The target was a capsid protein from Bacillus thuringiensis.

Target sequence: MAGKAFLLQFGFLFEVTEGIDGVTKLRVGSGITSVDPDSNEETDESFYYDGEGAAQRDVLGVMLLWGFSGHRDYNDLAQNYIMGLRIKTGLDRKTNFTITYPNGDKLEGVATISEIKDAGGDANRKGEIEFTISYDGLPTFTPAPVTP

Starting minibinder: SHSSSSSAAALAGFSEEELEEMRKFFRRQVRLARRYLKKAKNSPDSSSPERKERLIQLLEFILNQYQSLLEEVQQ

In silico complex, binder last:
């Protein structure tokens, strides 16, 4: 079972921008019923840092790859942006992805939106969606502001 | 006689089954973060020792987040 939307209820905030350089953050949450840092499954895959970038991403994918699923909300700006990426490739699927933890600390960095699935795939189907957002490399972490 | 802390309001909307799922999830994340942190610390340096150090710091950040969340949902 993918992780539950309880992360959203607990106070995790997920935001994307339209493209890497977008300044307006679009909140990912409306209609979302499951949020999971890609699989709760354990893996014993090899882990090395002086190897290929793909090997590093496999490890980071376990911790920094986030799966989302839920119900299509055609009024939600983030969903409309993400679902529009289905027909795009390469750099067009890059975003600036921000995760804000309940204590206000943030992860932020360039990410790729992938595995974009409309559950029906058909026009006017039940409106389930899935997508994955994974950091391309090491995101930056920023502590919550201490002086509001 | 357990007194709730700062997350009591956040937890009030969860069933005991949901709280147990949250505990399992956060324990798993703590375990994974510890495993990868150990692997990162034990890996040999290469052409990017700065990247290794940034990865270690990132994993320590993630571990701390999930440890704190786990403490909030444990009794």
């Amino acid at each position: 079972m993918a992780g539950k939307a309880f992360l959203l209820q607990f106070g995790f905030l997920f935001e994307v921008t339209e493209g890497i350089d977008g300044v307006t953050k679009l909140r990912v949450g409306s209609g979302i019923t499951s949020v999971d840092p890609d699989s709760n499954e354990e893996t014993d895959e090899s882990f090395y840092y002086d190897g290929e970038g793909a090997a590093q991403r496999d490890v980071l994918g376990v911790m920094l790859l986030w799966g989302f699923s839920g119900h299509r909300d055609y009024n939600d700006l983030a969903q409309n942006y993400i679902m529009g990426l289905r027909i795009k490739t390469g750099l067009d699927r890059k975003t600036n992805f921000t995760i804000t933890y309940p204590n206000g600390d943030k992860l932020e960095g360039v990410a790729t939106i992938s595995e974009i699935k409309d559950a029906g795939g058909d026009a006017n189907r039940k409106g389930e969606i899935e997508f994955t957002i994974s950091y391309d490399g090491l995101p930056t972490f920023t502590p919550a502001p201490v002086t509001p | 006689s357990h007194s709730s802390s700062s997350s009591a309001a956040a937890l009030a909307g969860f069933s005991e089954e949901e709280l147990e799922e949250m505990r399992k999830f956060f324990r798993r994340q703590v375990r994974l973060a510890r495993r990868y942190l150990k692997k990162a610390k034990n890996s040999p340096d290469s052409s990017s020792p700065e990247r290794k150090e940034r990865l270690i710091q990132l994993l320590e950040f993630i571990l701390n987040q999930y440890q704190s969340l786990l403490e909030e949902v444990q009794q």

All structures and binding outcomes described here were computed by a prediction model, not measured.

The first mutant changed D to L at position 45 and L to D at position 58. Predicted binding fell far below the starting baseline. The binder's D45, in a loop, had only grazed target D50, whereas L58 in helix 3 had rested against target L138 and P139. The mutant could not be placed reliably, but a charge beside that nonpolar patch seemed the likelier cause.

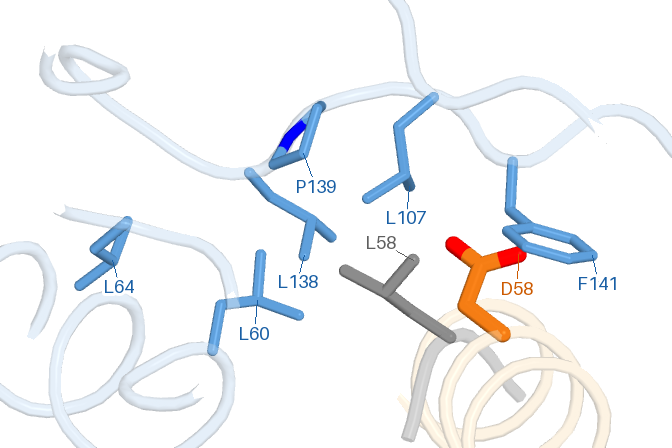
L to D at position 58, with the old side chain gray, the new one orange and target residues, including L138 and P139, blue. Here and below, any dashes link polar atoms that lie close in one sampled model; the description keeps to bonds found in a majority of the models.

Carrying F to H at position 26 and L to E at position 55, the binder formed a weaker predicted interaction than the baseline. In helix 2, F26 had touched target L7, while histidine found no steady partner. In helix 3, L55 had reached target Y49, L60 and L138, while glutamate kept only L138. Both mutations made a hydrophobic contact more polar, so either could have been responsible.

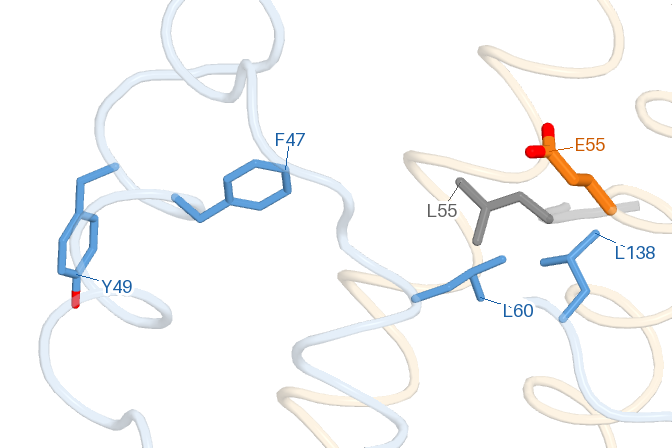
L to E at position 55, with target F47, Y49, L60 and L138.

Per the model, F to E at position 26 with L to F at position 32 probably lowered affinity. Glutamate lost the contact with target L7 and only brushed target F10. Farther along helix 2, phenylalanine met target V62 just as leucine had. This second setback with a polar residue at position 26 suggested a need for nonpolar bulk there.

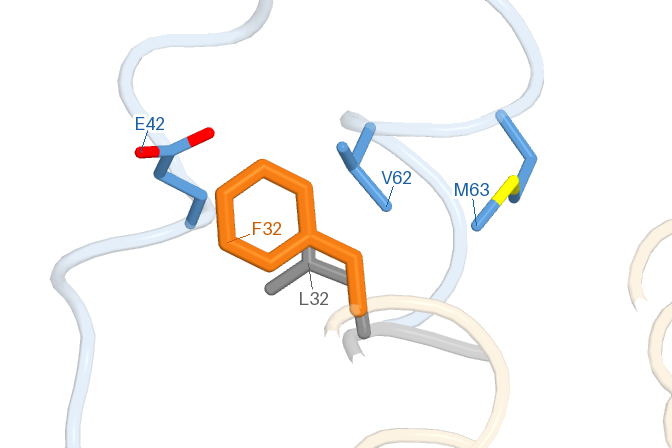
L to F at position 32, with target E42, V62 and M63.

Next came E to D at position 21 and Y to F at position 66. Predicted binding was about the same, and neither was kept. The shorter aspartate in helix 2 lost a salt bridge to target K4. In helix 3, tyrosine had only skimmed target F12 and W66, and without its hydroxyl the ring settled against F12. The loss and gain may have cancelled, or both may have mattered little.

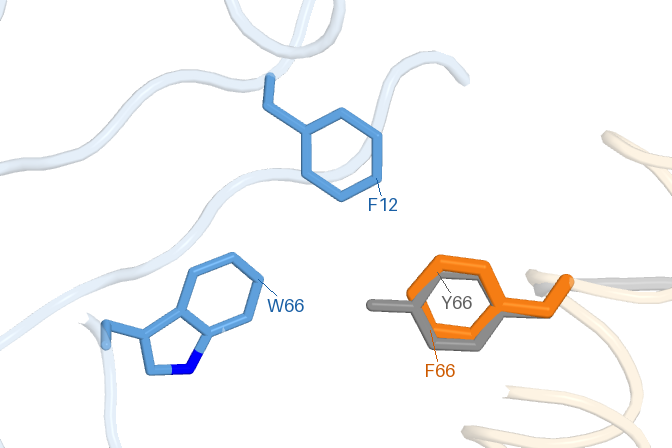
Y to F at position 66, with target F12 and W66.

With F to A at position 25 and R to H at position 28, the modelled interaction was weaker than the baseline's. The binder's F25 had lain against target F6, L7 and P37, but alanine scarcely reached F6. One turn along helix 2, R28 had leaned on target E41, while histidine only grazed target D38 and N40. Both replacements were probably too short to maintain the packing.

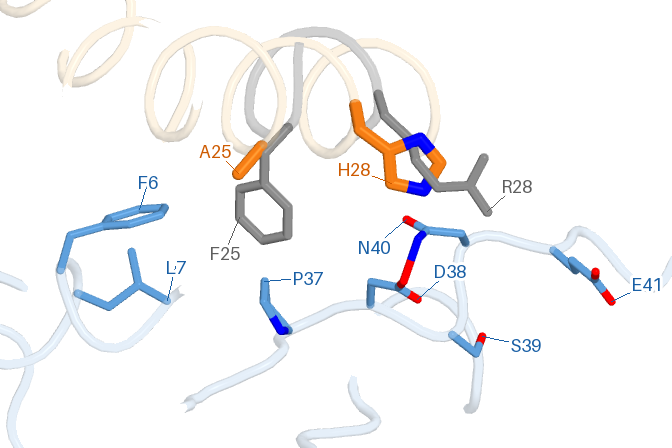
R to H at position 28 and F to A at position 25, with target residues including F6, L7, P37 and E41.

According to the model, F to Y at position 25 with E to L at position 72 probably lowered affinity sharply. The binder's F25 had covered target F6, L7 and P37, and E72, near the end of helix 3, had touched target F10. No dependable bound arrangement emerged for the mutant. Burying a tyrosine hydroxyl without a hydrogen-bond partner can be costly, but that possibility could not be separated from the effect of the leucine.

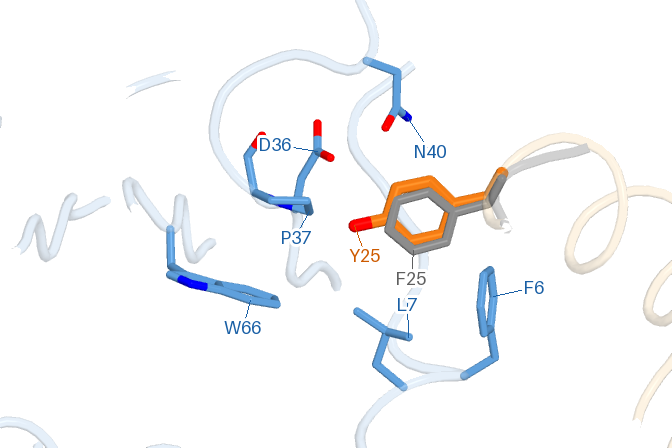
F to Y at position 25, laid onto the earlier design's pose, with target residues including F6, L7 and P37.

Another mutant combined F to T at position 25 with F to I at position 26. The prediction was a large loss of binding. Threonine held none of the old contacts with target F6, L7 and P37, and isoleucine exchanged target L7 for a faint touch on F6. The binder shifted, and its M22, I62 and L69 lost target F10, M63 and P102, respectively. The adjacent rings may have helped seat the whole binder, and their beta-branched replacements were also less suited to a helix.

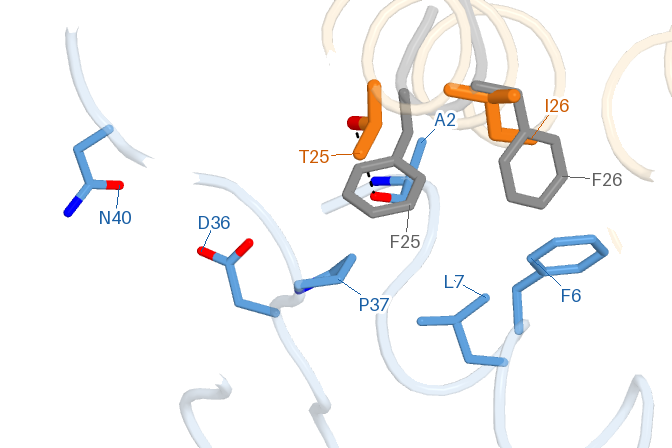
F to T at position 25 and F to I at position 26, with target residues including F6, L7 and P37.

Bearing R to F at position 35 and R to D at position 54, the binder was predicted to interact far more weakly than the baseline. R35 in helix 2 had formed a salt bridge with target E42, and R54 in helix 3 had lain along target L138 and hydrogen-bonded to its backbone. The mutant's placement was too uncertain to reveal new contacts. Removing two positive charges and adding a negative one plausibly suited this acidic target poorly.

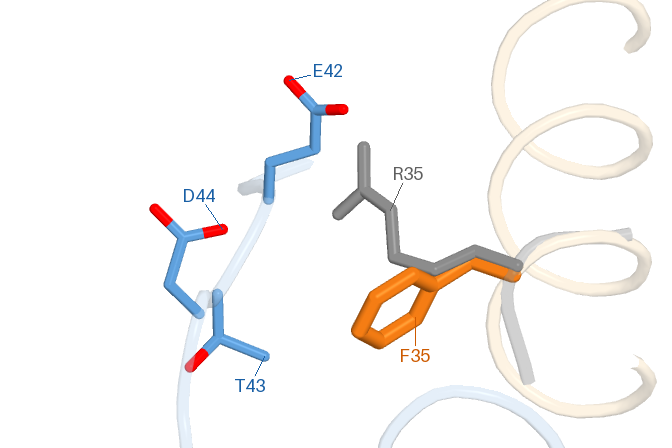
R to F at position 35, laid onto the earlier design's pose, with target E42, T43 and D44.

Per the model, Y to F at position 36 with I to L at position 62 probably boosted affinity, and this mutant replaced the starting design as the baseline. In helix 2, F36 kept tyrosine's contacts with target V59, V62 and M63 and added F47 and D58. In helix 3, L62 met target M63 and L64 as isoleucine had. The binder's L32 also gained target M63, and its L59 gained target V59. A less polar ring may have fitted this hydrophobic stretch better, and leucine generally favors helices, but neither mutation was tested alone.

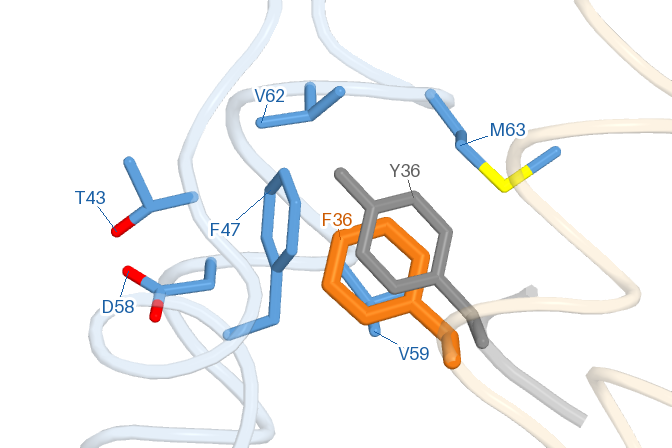
Y to F at position 36, with target residues including F47, D58, V59, V62 and M63.

The next mutations were A to L at position 10 and F to W at position 25. Predicted binding hardly moved, and the baseline stayed. In helix 1, leucine made fuller contact with target F10 than alanine had, to no evident benefit. Tryptophan preserved the packing against target F6, L7 and P37, suggesting that this patch had room for a larger aromatic group.

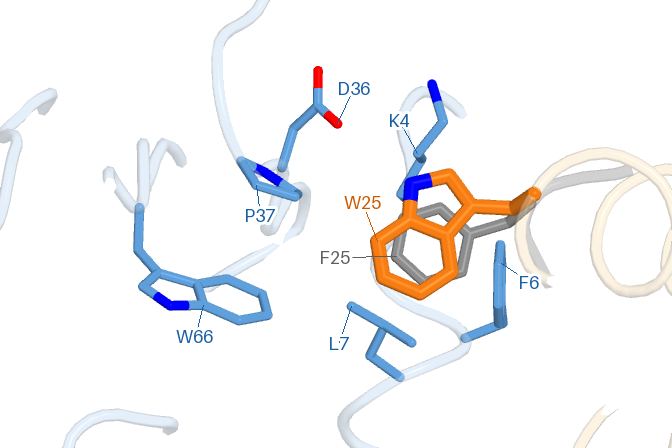
F to W at position 25, with target residues including F6, L7 and P37.

Carrying Q to M at position 29 and Q to T at position 65, the binder formed a stronger predicted interaction, and both mutations joined the baseline. Position 29 in helix 2 only grazed target M63 before and after. In helix 3, threonine retained glutamine's contact with target Y101 and hydrogen bond to D105, lost the bond to N103 and packed against D105. Nearby, the binder's F61 traded target Y101 for T142 and P143, and its L58 gained target F141. A shorter polar residue may have let helix 3 settle differently, though methionine could also have contributed.

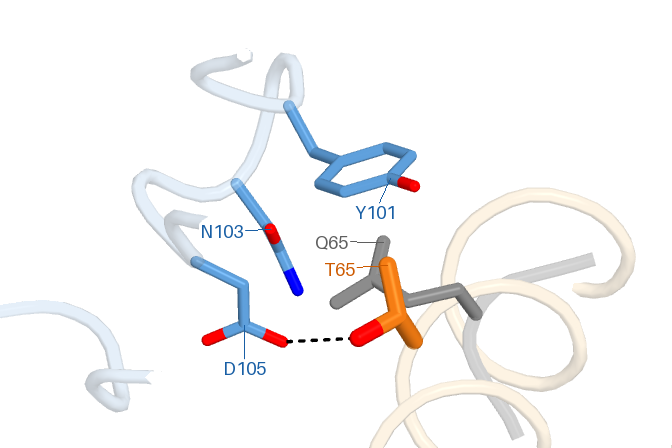
Q to T at position 65, with target Y101, N103 and D105.

The model indicated that F to Q at position 14 with Y to F at position 66 probably lowered affinity. The binder's F14, in the loop after helix 1, had rested on target Q9 and F10, whereas glutamine lay against target F6. Position 66 contacted target M63 and Y101 with either ring. Since phenylalanine there had been tolerated in an earlier pairing, suspicion fell on the loss of the loop's aromatic residue.

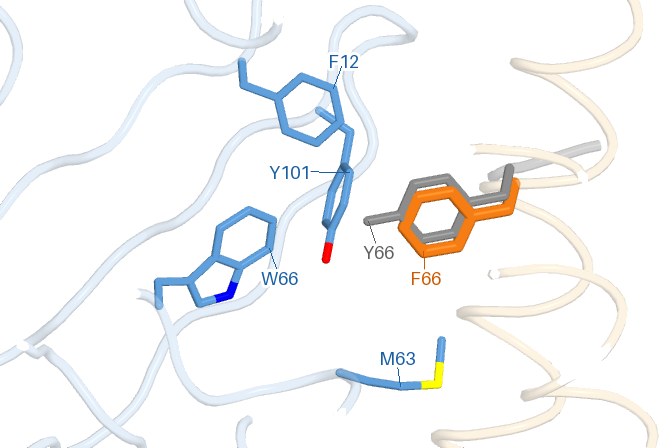
Y to F at position 66, with target F12, M63, W66 and Y101.

Then came R to K at position 35 and D to K at position 45. The prediction was essentially unchanged binding, so neither was adopted. In this baseline, R35 of helix 2 had no steady partner, and lysine formed a salt bridge with target E42. Loop position 45 made no lasting contact either way. Salt bridges exposed to water often add little, which may explain the result.

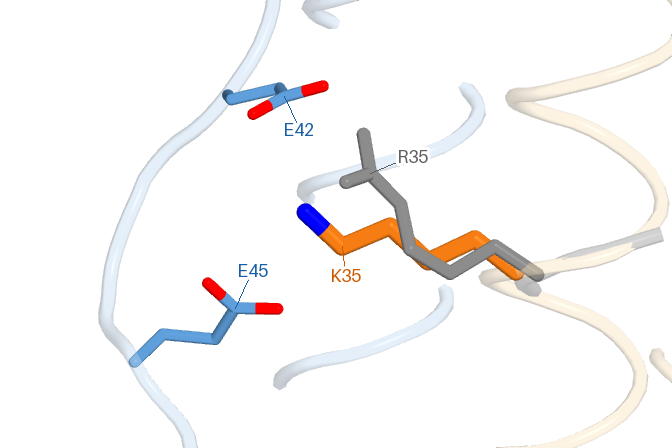
R to K at position 35, with target E42 and E45.

With S to G at position 46 and S to I at position 47, the computed interaction roughly matched that of the baseline, which was retained. Both positions lay in the loop between helices 2 and 3. Glycine, like the serine before it, only brushed the target. Isoleucine gave up the backbone and side-chain hydrogen bonds from S47 to target E52 and just reached target G53, so those bonds appeared dispensable.

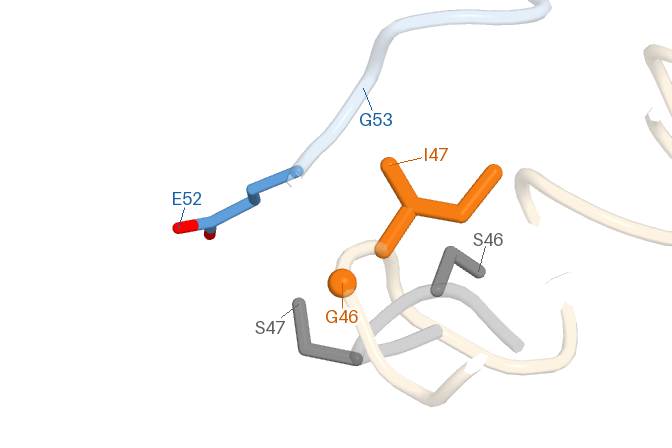
S to G at position 46 and S to I at position 47, with target E52 and G53.

Per the model, S to A at position 7 with D to K at position 45 probably did not alter affinity, and neither was kept. Neither the helix 1 site nor the loop site engaged the target steadily, before or after. The binder's R28 lost its hydrogen bond to target S39, as in the previous two mutants, again without apparent cost.

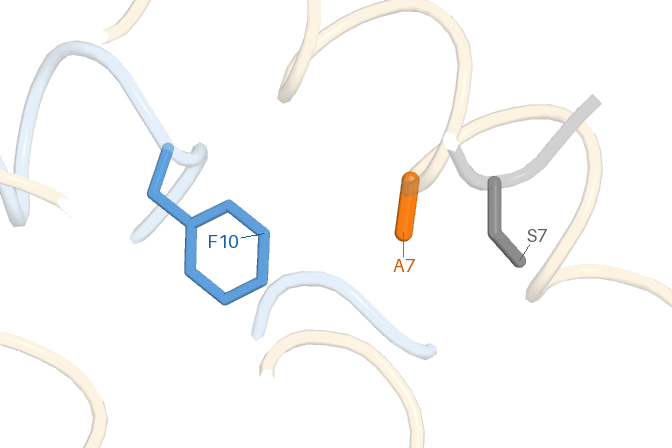
S to A at position 7, with the old binder laid onto the new pose and target F10 drawn.

A further mutant paired A to H at position 33 with D to L at position 45. Predicted binding stayed about level, leaving the baseline in place. In helix 2, alanine had sat against target M63, while histidine only skimmed target V62 and M63. Position 45 remained unengaged. The binder shifted, its F36 losing target M63 and its L62 gaining target Y101, so it may have accommodated the bulkier residue by exchanging contacts.

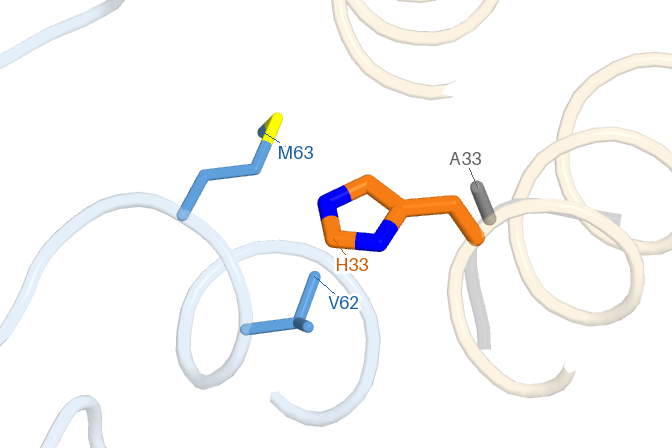
A to H at position 33, with target V62 and M63.

Carrying A to I at position 33 and L to M at position 55, the binder about equalled the baseline in predicted strength and did not replace it. Isoleucine kept alanine's contact with target M63. In helix 3, methionine lay against target Y49 and L60, where leucine had met A55, V59 and L138. Set beside the earlier glutamate, this suggested that nonpolar character mattered more than exact shape at position 55.

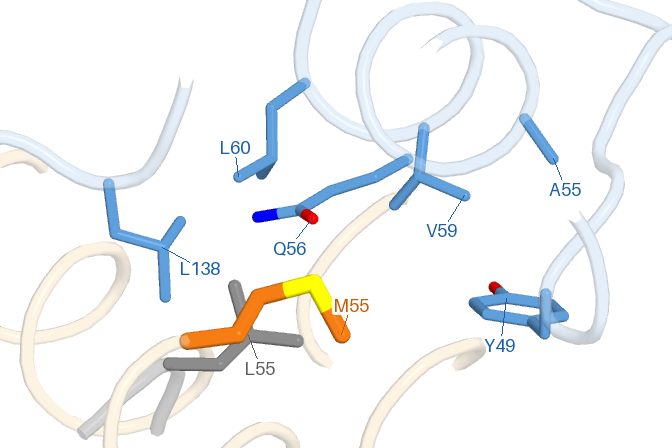
L to M at position 55, with target residues including Y49, A55, V59, L60 and L138.

By the model's estimate, F to Y at position 61 with E to R at position 72 probably left affinity unchanged. Tyrosine kept target F141 and P143 but lost D105, L107 and T142. Farther along helix 3, arginine rested against target F10 and N103, where glutamate had hardly reached F10. These changes may have offset each other, and neither was adopted.

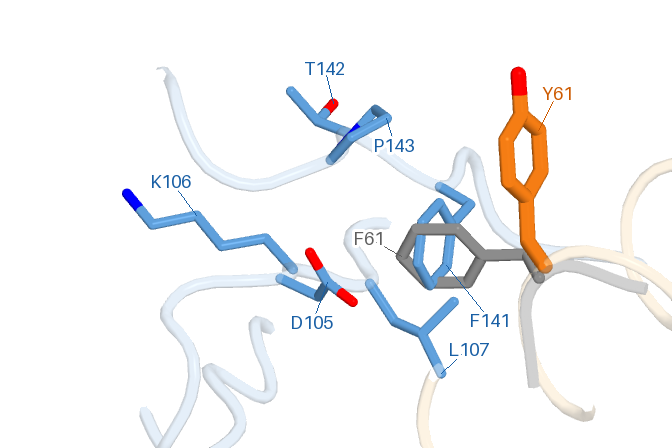
F to Y at position 61, with target residues including D105, L107, F141, T142 and P143.

The best design overall carried Q to M at position 29, Y to F at position 36, I to L at position 62 and Q to T at position 65, and was predicted to bind better than the start.

Final sequence: SHSSSSSAAALAGFSEEELEEMRKFFRRMVRLARRFLKKAKNSPDSSSPERKERLIQLLEFLLNTYQSLLEEVQQ

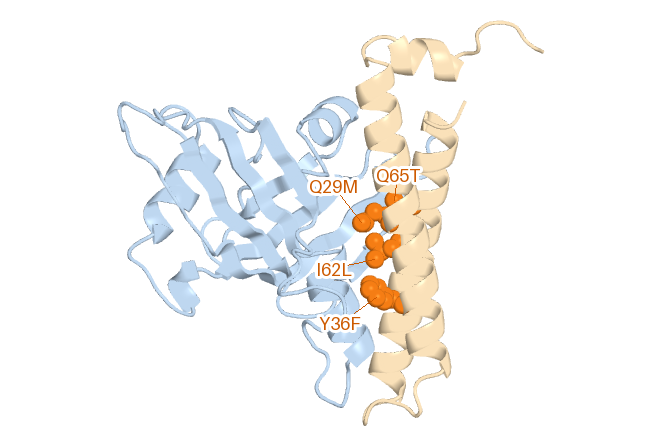
The whole final complex, with the target pale blue, the binder pale orange and the side chains that differ from the start as orange spheres.

The predictions favored a largely hydrophobic binding face, although paired mutations left each position's role an inference. Against target F6, L7, F10 and P37, they favored phenylalanine at binder positions 14 and 26 and phenylalanine or tryptophan at 25. Along target V59 to L64, they favored the binder's F36 and L62 together, with leucine or methionine at 55. Near target L138 to P143, they favored leucine at binder position 58 and an aromatic ring at 61. The binder's small, polar T65, introduced with M29, suited target Y101 and D105.

The predictions disfavored mutants with small or polar replacements for the rings at 14, 25 and 26, acidic residues at 55 or 58, tyrosine at 25 combined with leucine at 72, or phenylalanine at 35 combined with aspartate at 54. Changes in helix 1 and at loop positions 45 to 47 offered no predicted gain.